Q: The target is a DUF302 domain-containing protein from Desulfuromonadaceae: MTQAEIYQATTNKTLIDYVAALDGAATRRGFTIHNRGNMAMAETYLAHNLPMPADFDLHMIQVCKPEKSSQSFQANIERAPLMPKFIMVFSKEGATRVRFLAYSKELISALVPGDAQFPESLVQTYAVIREMIDEAL

The starting minibinder is: SRLHAMYNVYKANRKVHREHPGLPDDIVKKIHELAMKFIDLIENEDDEKKMFELAEQFDKELKQIIKDYLQ

This is the structural model for those sequences.
């Protein structure tokens, strides 16, 4: 049984055109980019005086749906380690690449035991995130 | 868009660091604080033309920091 999968997609859009489209797709679904001013990892490394190669453009994009996540934390705060959702976007071999790690229902149930509703609820959120990824391509 | 204007801030910052390798930590900190100031200004701006003008102003102030450092 596969306990986790990395969803993979590719687009000919530039990285920033894709991220802007993703922001729109997320917004239409009630999601926000939580780290909007702090997605670019090259800038994070520059702040520490650690310049990366010129073609390093990794963006770590944290999406959340505040209405749902606020209810989820109230239901069970132990969900917290599994609640952050990051869409990774980077240039490679002339194209914009998208990666999204998602856990199986079985793994979620094992990691947060005694929470009958969380595994289904989180997997449904993963499906919505894949839809916004695809819409922005 | 707003994200494109923010990206222009990042591009200007990366360009300066590429052109001036080995900047001292205090200059790097000053540049980072300036970049975060303008990212916040762009986040709170509603006019897209003004967002891009803010990115251009960042570039000007960044170049001034470098000019002052090289004197």
């Amino acid at each position: 049984m596969t306990q986790a999968e990395i969803y993979q997609a590719t687009t000919n859009k530039t990285l920033i055109d894709y991220v802007a489209a993703l922001d729109g797709a997320a917004t239409r679904r009630g999601f926000t980019i939580h780290n909007r001013g702090n997605m670019a990892m090259a800038e994070t490394y520059l702040a520490h005086n650690l310049p990366m190669p010129a073609d390093f453009d990794l963006h770590m994009i944290q999406v959340c749906k505040p209405e749902k996540s606020s209810q989820s934390f109230q239901a069970n705060i132990e969900r917290a380690p599994l609640m952050p959702k990051f869409i990774m976007v980077f240039s490679k071999e002339g194209a914009t690449r998208v990666r999204f790690l998602a856990y199986s229902k079985e793994l979620i149930s094992a990691l947060v035991p005694g929470d009958a509703q969380f595994p289904e609820s989180l997997v449904q959120t993963y499906a919505v995130i894949r839809e916004m990824i695809d819409e922005a391509l | 868009s707003r994200l494109h204007a923010m990206y222009n801030v990042y591009k200007a910052n990366r360009k300066v660091h590429r052109e001036h390798p080995g900047l001292p930590d205090d200059i790097v900190k000053k540049i980072h604080e300036l970049a975060m100031k303008f990212i916040d200004l762009i986040e709170n701006e509603d006019d897209e033309k003004k967002m891009f003008e803010l990115a251009e102003q960042f570039d000007k102030e960044l170049k001034q920091i470098i000019k002052d450092y090289l004197q």

A: All structures and binding effects here come from computation rather than measurement.

Q: The first step is R2E+L3F. Binder R2 has no steady contact, while L3 rests against target V19, D23 and R36. What happens?

A: Predicted affinity rises sharply, and this becomes the parent, the design that further mutations build on. E2 forms a salt bridge with target R36, and F3 extends leucine's contacts to target A20 and M39. Charge pairing and fuller packing may both contribute.

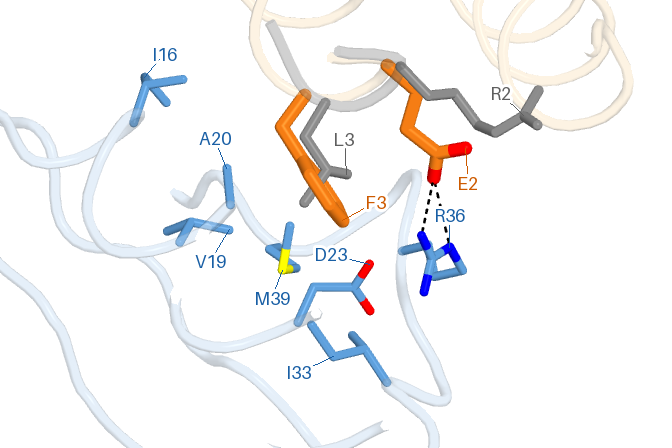
R2E+L3F, with old side chains gray, new ones orange, and target residues including A20, R36 and M39 blue. Each close-up shows one of several predicted models, with close polar atoms joined by dashes; the text follows the consensus of the predictions, so the two can differ.

Q: What about E2P+F3Y, changing that salt bridge and that ring?

A: It ranks lower. Y3 keeps the packing and adds hydrogen bonds to target D23 and R36, but P2 makes no lasting contact. The new bonds may not repay the lost charge pair.

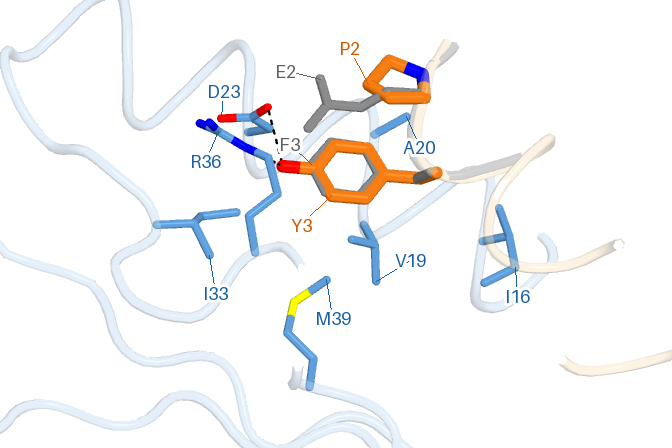
E2P+F3Y beside target D23 and R36.

Q: In D25N+A35R+D59E, binder D25 hydrogen-bonds to target N49, A35 grazes target E43, and D59 has no stable contact. How does it fare?

A: Predicted affinity increases, so all three carry forward. N25 keeps the bond, E59 stays off the interface, and R35 lies against target E43 in a salt bridge. That pairing is a plausible cause, though it is not isolated.

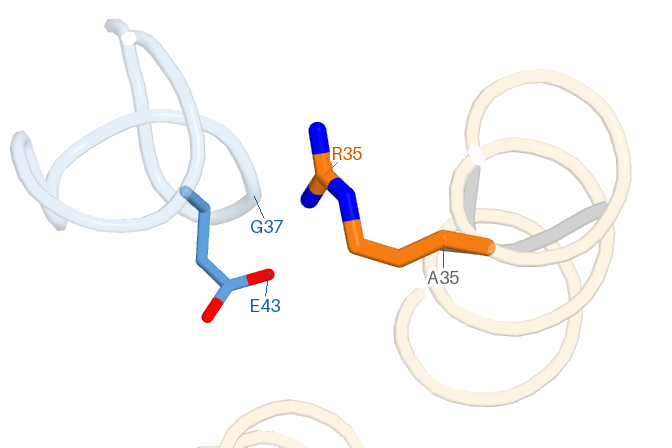
A35R near target G37 and E43.

Q: And Y7Q+N25H, where Y7 touches target I16 and N25 bonds to target N49?

A: This ranks below the parent. Q7 still meets I16, but H25 loses its partner. Either the missing bond or a more polar neighbor for isoleucine could be responsible.

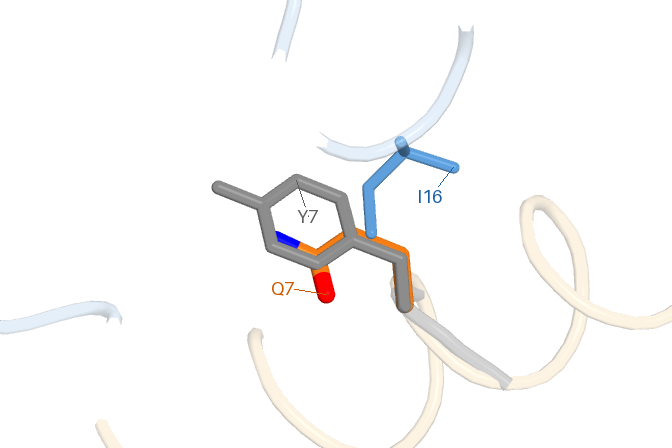
Y7Q beside target I16.

Q: F3Y+V9M+R35L changes the ring on target V19 and M39, a valine without steady contact, and the arginine paired with target E43. What follows?

A: Predicted affinity falls. Y3 adds a hydrogen bond to target D23 and M9 stays unengaged, while L35 only brushes target E43. Losing the salt bridge probably contributes.

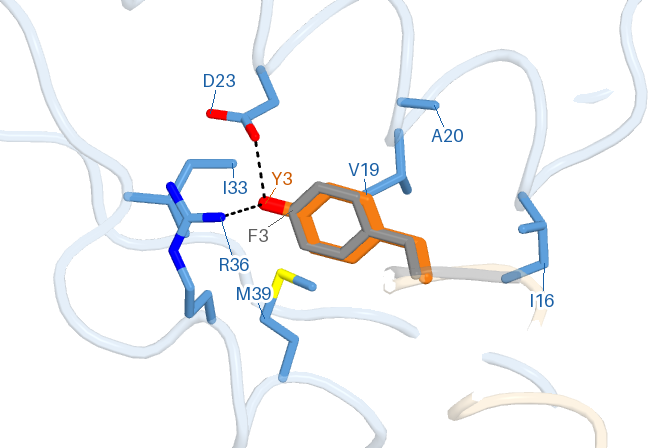
F3Y among target V19, D23 and M39.

Q: F3Y+H4F+L23Q alters that ring again. H4 touches target I16 and bonds to target D17, and L23's backbone bonds to target N49. The result?

A: It ranks far lower. Y3 shifts from target D23 and R36 toward I16, and F4 meets target I16 and A20 without the D17 bond. Q23 keeps its backbone bond, which points to the first helix as the likelier problem.

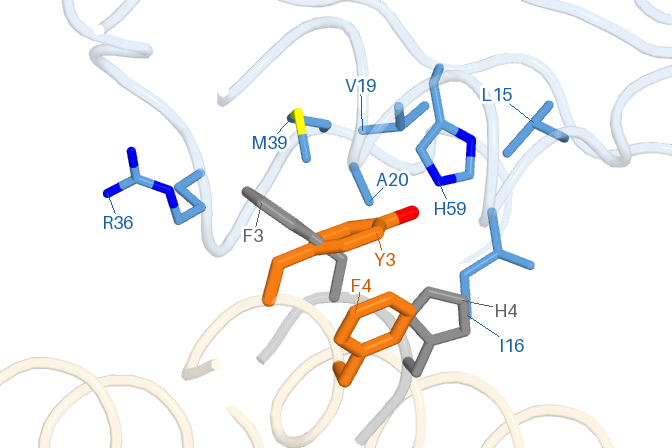
F3Y+H4F near target I16, V19 and A20.

Q: What of E2W+R14Y+H17L? E2 pairs with target R36, and H17 touches target L46. R14 lies on target A42 and L46 and bonds to the target backbone at P53 and F56.

A: Predicted affinity falls steeply. No reliable binding arrangement emerges, so there are no new contacts to explain it.

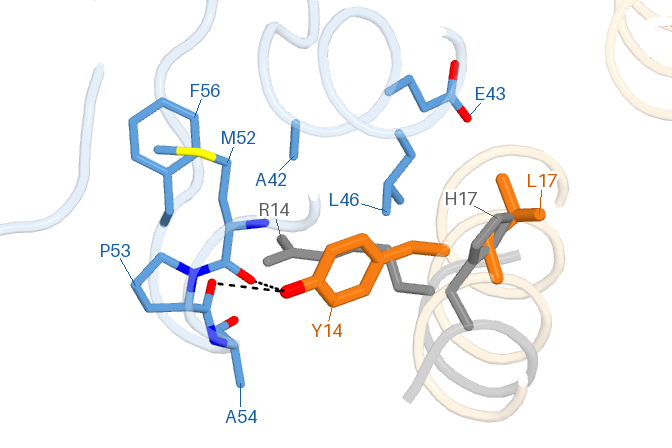
R14Y+H17L with target L46, P53 and F56.

Q: Y10W+L23F+R35H replaces the tyrosine on target A40 and E43, the leucine bonded to target N49, and the bridging arginine. How does it compare?

A: It ranks much lower. W10 additionally reaches target H59, and F23 retains the backbone bond. H35 touches target E43 without a salt bridge, presumably because histidine is shorter and mostly neutral.

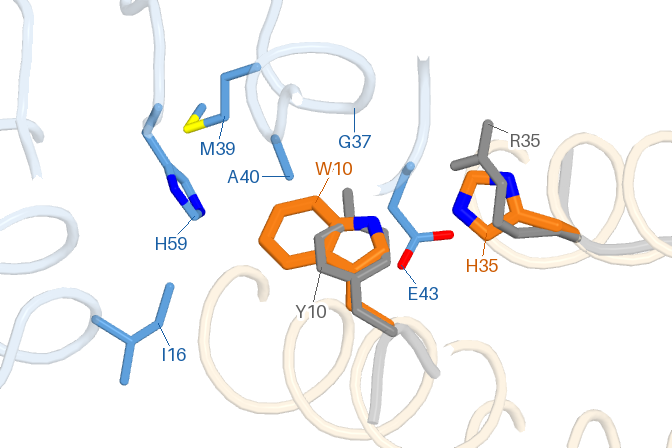
Y10W+R35H near target A40, E43 and H59.

Q: And Y7D+Y10L+V28E? The tyrosines cover target I16, A40 and E43, and V28 sits against target A47 and N49.

A: There is a large decrease in predicted affinity. D7 still touches I16, L10 loses A40, and E28 only skims target L46 and N49. Binder N25 also loses its hydrogen bond. Carboxylates probably suit these packing positions poorly, since shielding a charge from water is costly.

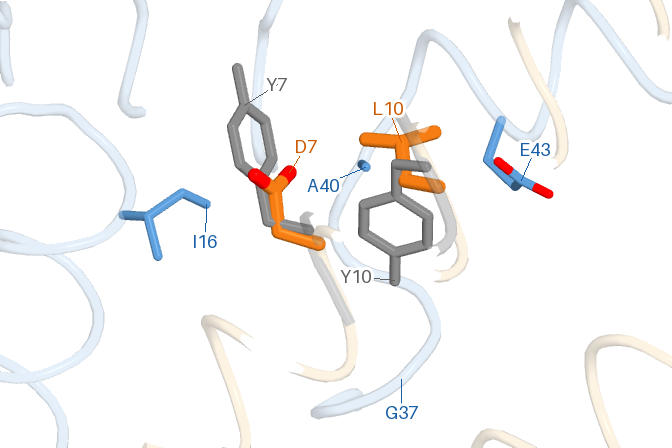
Y7D+Y10L beside target I16, A40 and E43.

Q: Y7L+R14K+R35Q changes the residues that meet target I16, the target loop around P53, and target E43. What is predicted?

A: It ranks far below the parent, with no dependable placement on the target. Losing both arginines may matter, but contacts cannot confirm that.

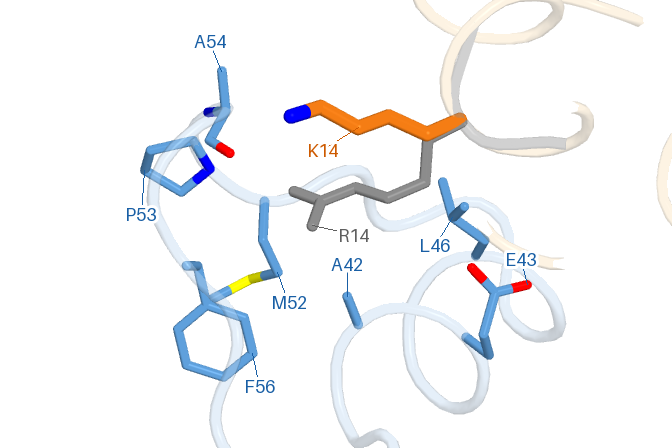
R14K laid onto the parent's pose, near target L46, P53 and F56.

Q: E2L+F3L+E43Q changes the partner of target R36, the neighboring ring, and the binder's own E43, which grazes target R36 and G37. Where does it land?

A: Predicted affinity decreases. L2 touches R36 without pairing charges, L3 misses target M39, and Q43 stays marginal. The likely cost is undoing gains from the first step.

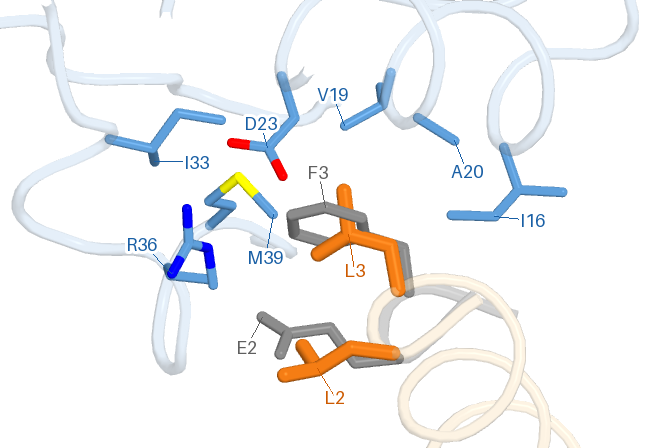
E2L+F3L beside target R36 and M39.

Q: How about E2R+F3I+R35M, altering that ring and the salt bridges to target R36 and E43?

A: The design ranks much lower. R2 puts positive charge beside target R36, I3 trades target M39 for I16, and M35 merely rests on target E43. Repulsion and the loss of both original bridges probably outweigh a new one from binder R14 to target E43.

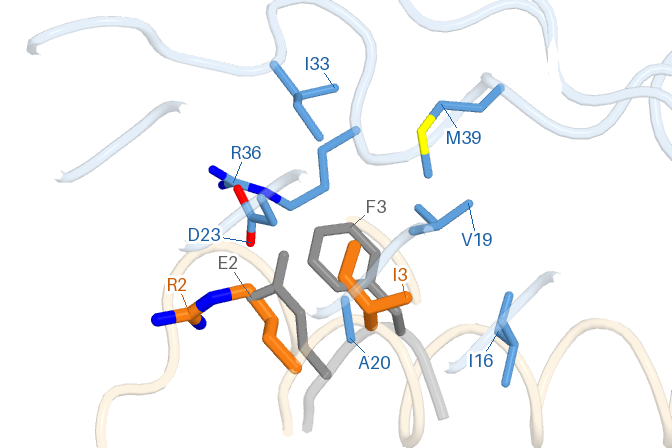
E2R+F3I near target I16, R36 and M39.

Q: In Y10F+R14I+L23A, Y10 touches target A40 and E43, R14 holds the target loop, and L23 bonds to target N49. What happens?

A: Predicted affinity falls. F10 adds target A42, and A23 keeps the backbone bond. I14 retains only target L46, and its side chain cannot hydrogen-bond to the loop, which may explain the decline.

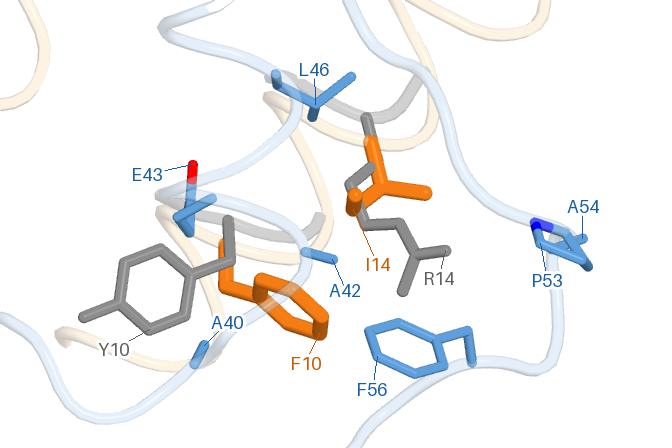
Y10F+R14I with target A42, L46 and P53.

Q: And S1A+Y7D+V28N? S1 brushes target A20, Y7 covers target I16, and V28 meets target A47 and N49.

A: It ranks far lower. A1 has no steady contact, D7 stays on I16, and N28 hardly reaches valine's partners. Binder R14 exchanges its loop bonds for a salt bridge to target E43. Polar replacements at 7 and 28 again seem to loosen the fit.

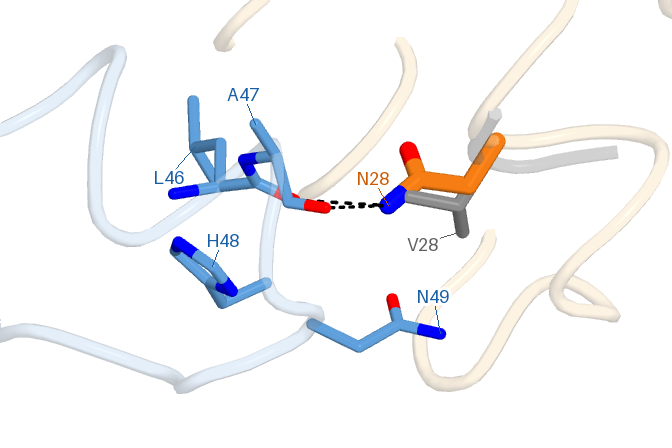
V28N beside target A47 and N49.

Q: Y10R+M36N+I66M changes the tyrosine on target A40 and E43, plus two residues without stable contacts. How does that do?

A: Predicted affinity rises, making this the parent. R10 keeps tyrosine's partners, and binder N36 and M66 stay unengaged. Binder N13 now touches target L46, and R35 gains hydrogen bonds to target N38 and the G37 backbone. Positive charge near target E43 may help, but no mutation can be credited alone.

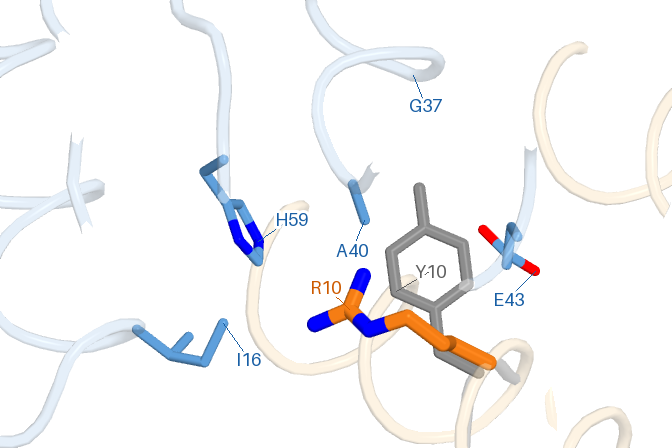
Y10R near target G37, A40 and E43.

Q: What about N13Q+R14Q+R35K? N13 touches target L46, R14 now bonds to the target backbone at M52, P53 and F56, and R35 has that expanded network.

A: Predicted affinity decreases greatly. Both glutamines touch L46, but the loop bonds vanish, and K35 only grazes target E43. Charge alone apparently cannot reproduce the contacts of arginine, with its longer reach and forked tip.

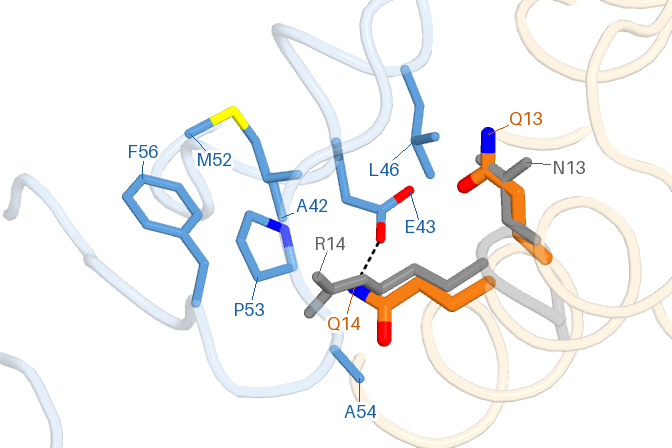
N13Q+R14Q with target L46, M52, P53 and F56.

Q: And R10I+I39Y, where R10 lies on target A40 and E43, and I39 on target G37?

A: It ranks lower. Y39 adds packing and a hydrogen bond with target E43, but I10 loses A40, and binder R35 loses target N38. A short, branched residue may cover too little from position 10.

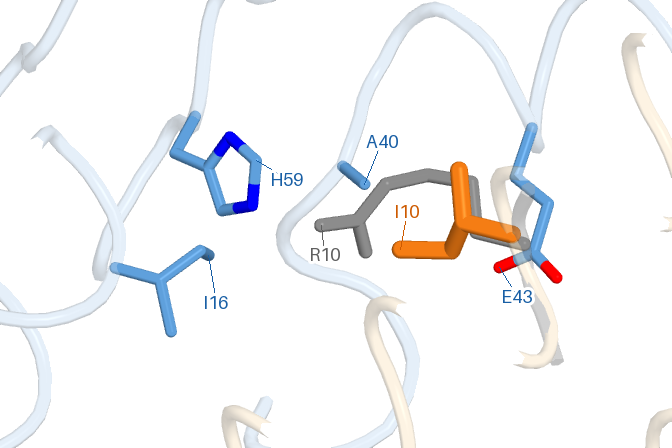
R10I beside target A40 and E43.

Q: H4Y+R14K+R35P replaces the histidine on target I16 and D17, and the arginines holding the target's loop and E43. The outcome?

A: It ranks far lower, and the modelled complex is too uncertain to read contacts from. Proline may disrupt the second helix, and lysine may not sustain the loop bonds.

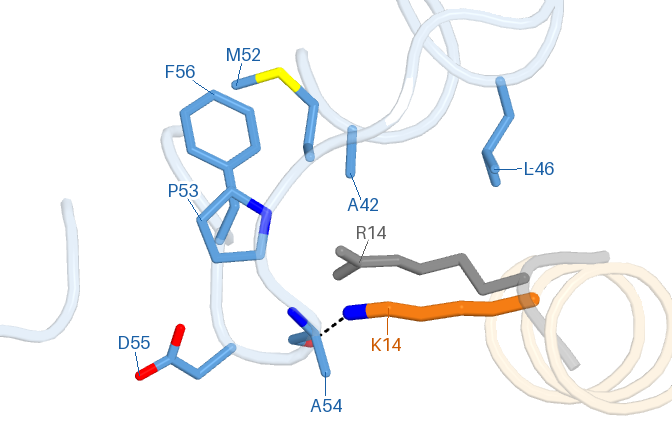
R14K with target M52, P53 and F56.

Q: Which design is best overall?

A: The one carrying R2E+L3F+Y10R+D25N+A35R+M36N+D59E+I66M, which ranks far higher than the start: SEFHAMYNVRKANRKVHREHPGLPNDIVKKIHELRNKFIDLIENEDDEKKMFELAEQFEKELKQIMKDYLQ

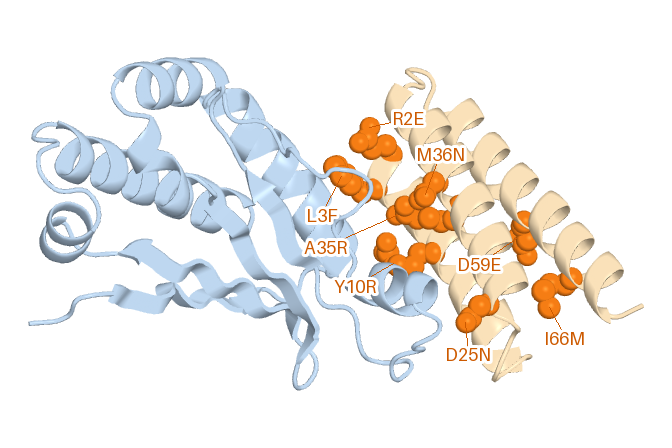
The final complex, with the target pale blue, the binder pale orange, and side chains changed from the start as orange spheres.

Q: What does this target want from a binder?

A: On the binder's first helix, the predictions favor glutamate at 2 for target R36, phenylalanine at 3 for target V19, A20 and M39, and H4 and Y7 around target I16. They favor arginine at 10 over target A40 and E43, and at 14 for the target backbone at M52, P53 and F56. On the second helix, they favor a hydrogen bond from 25 to target N49, valine at 28 against target A47, and arginine at 35 for target G37, N38 and E43.

Because the mutations come in groups, these preferences are inferences. The predictions argue against positive charge at 2, tyrosine or aliphatic residues at 3, acids or amides at 7 and 28, and replacing R14 or R35, even with lysine.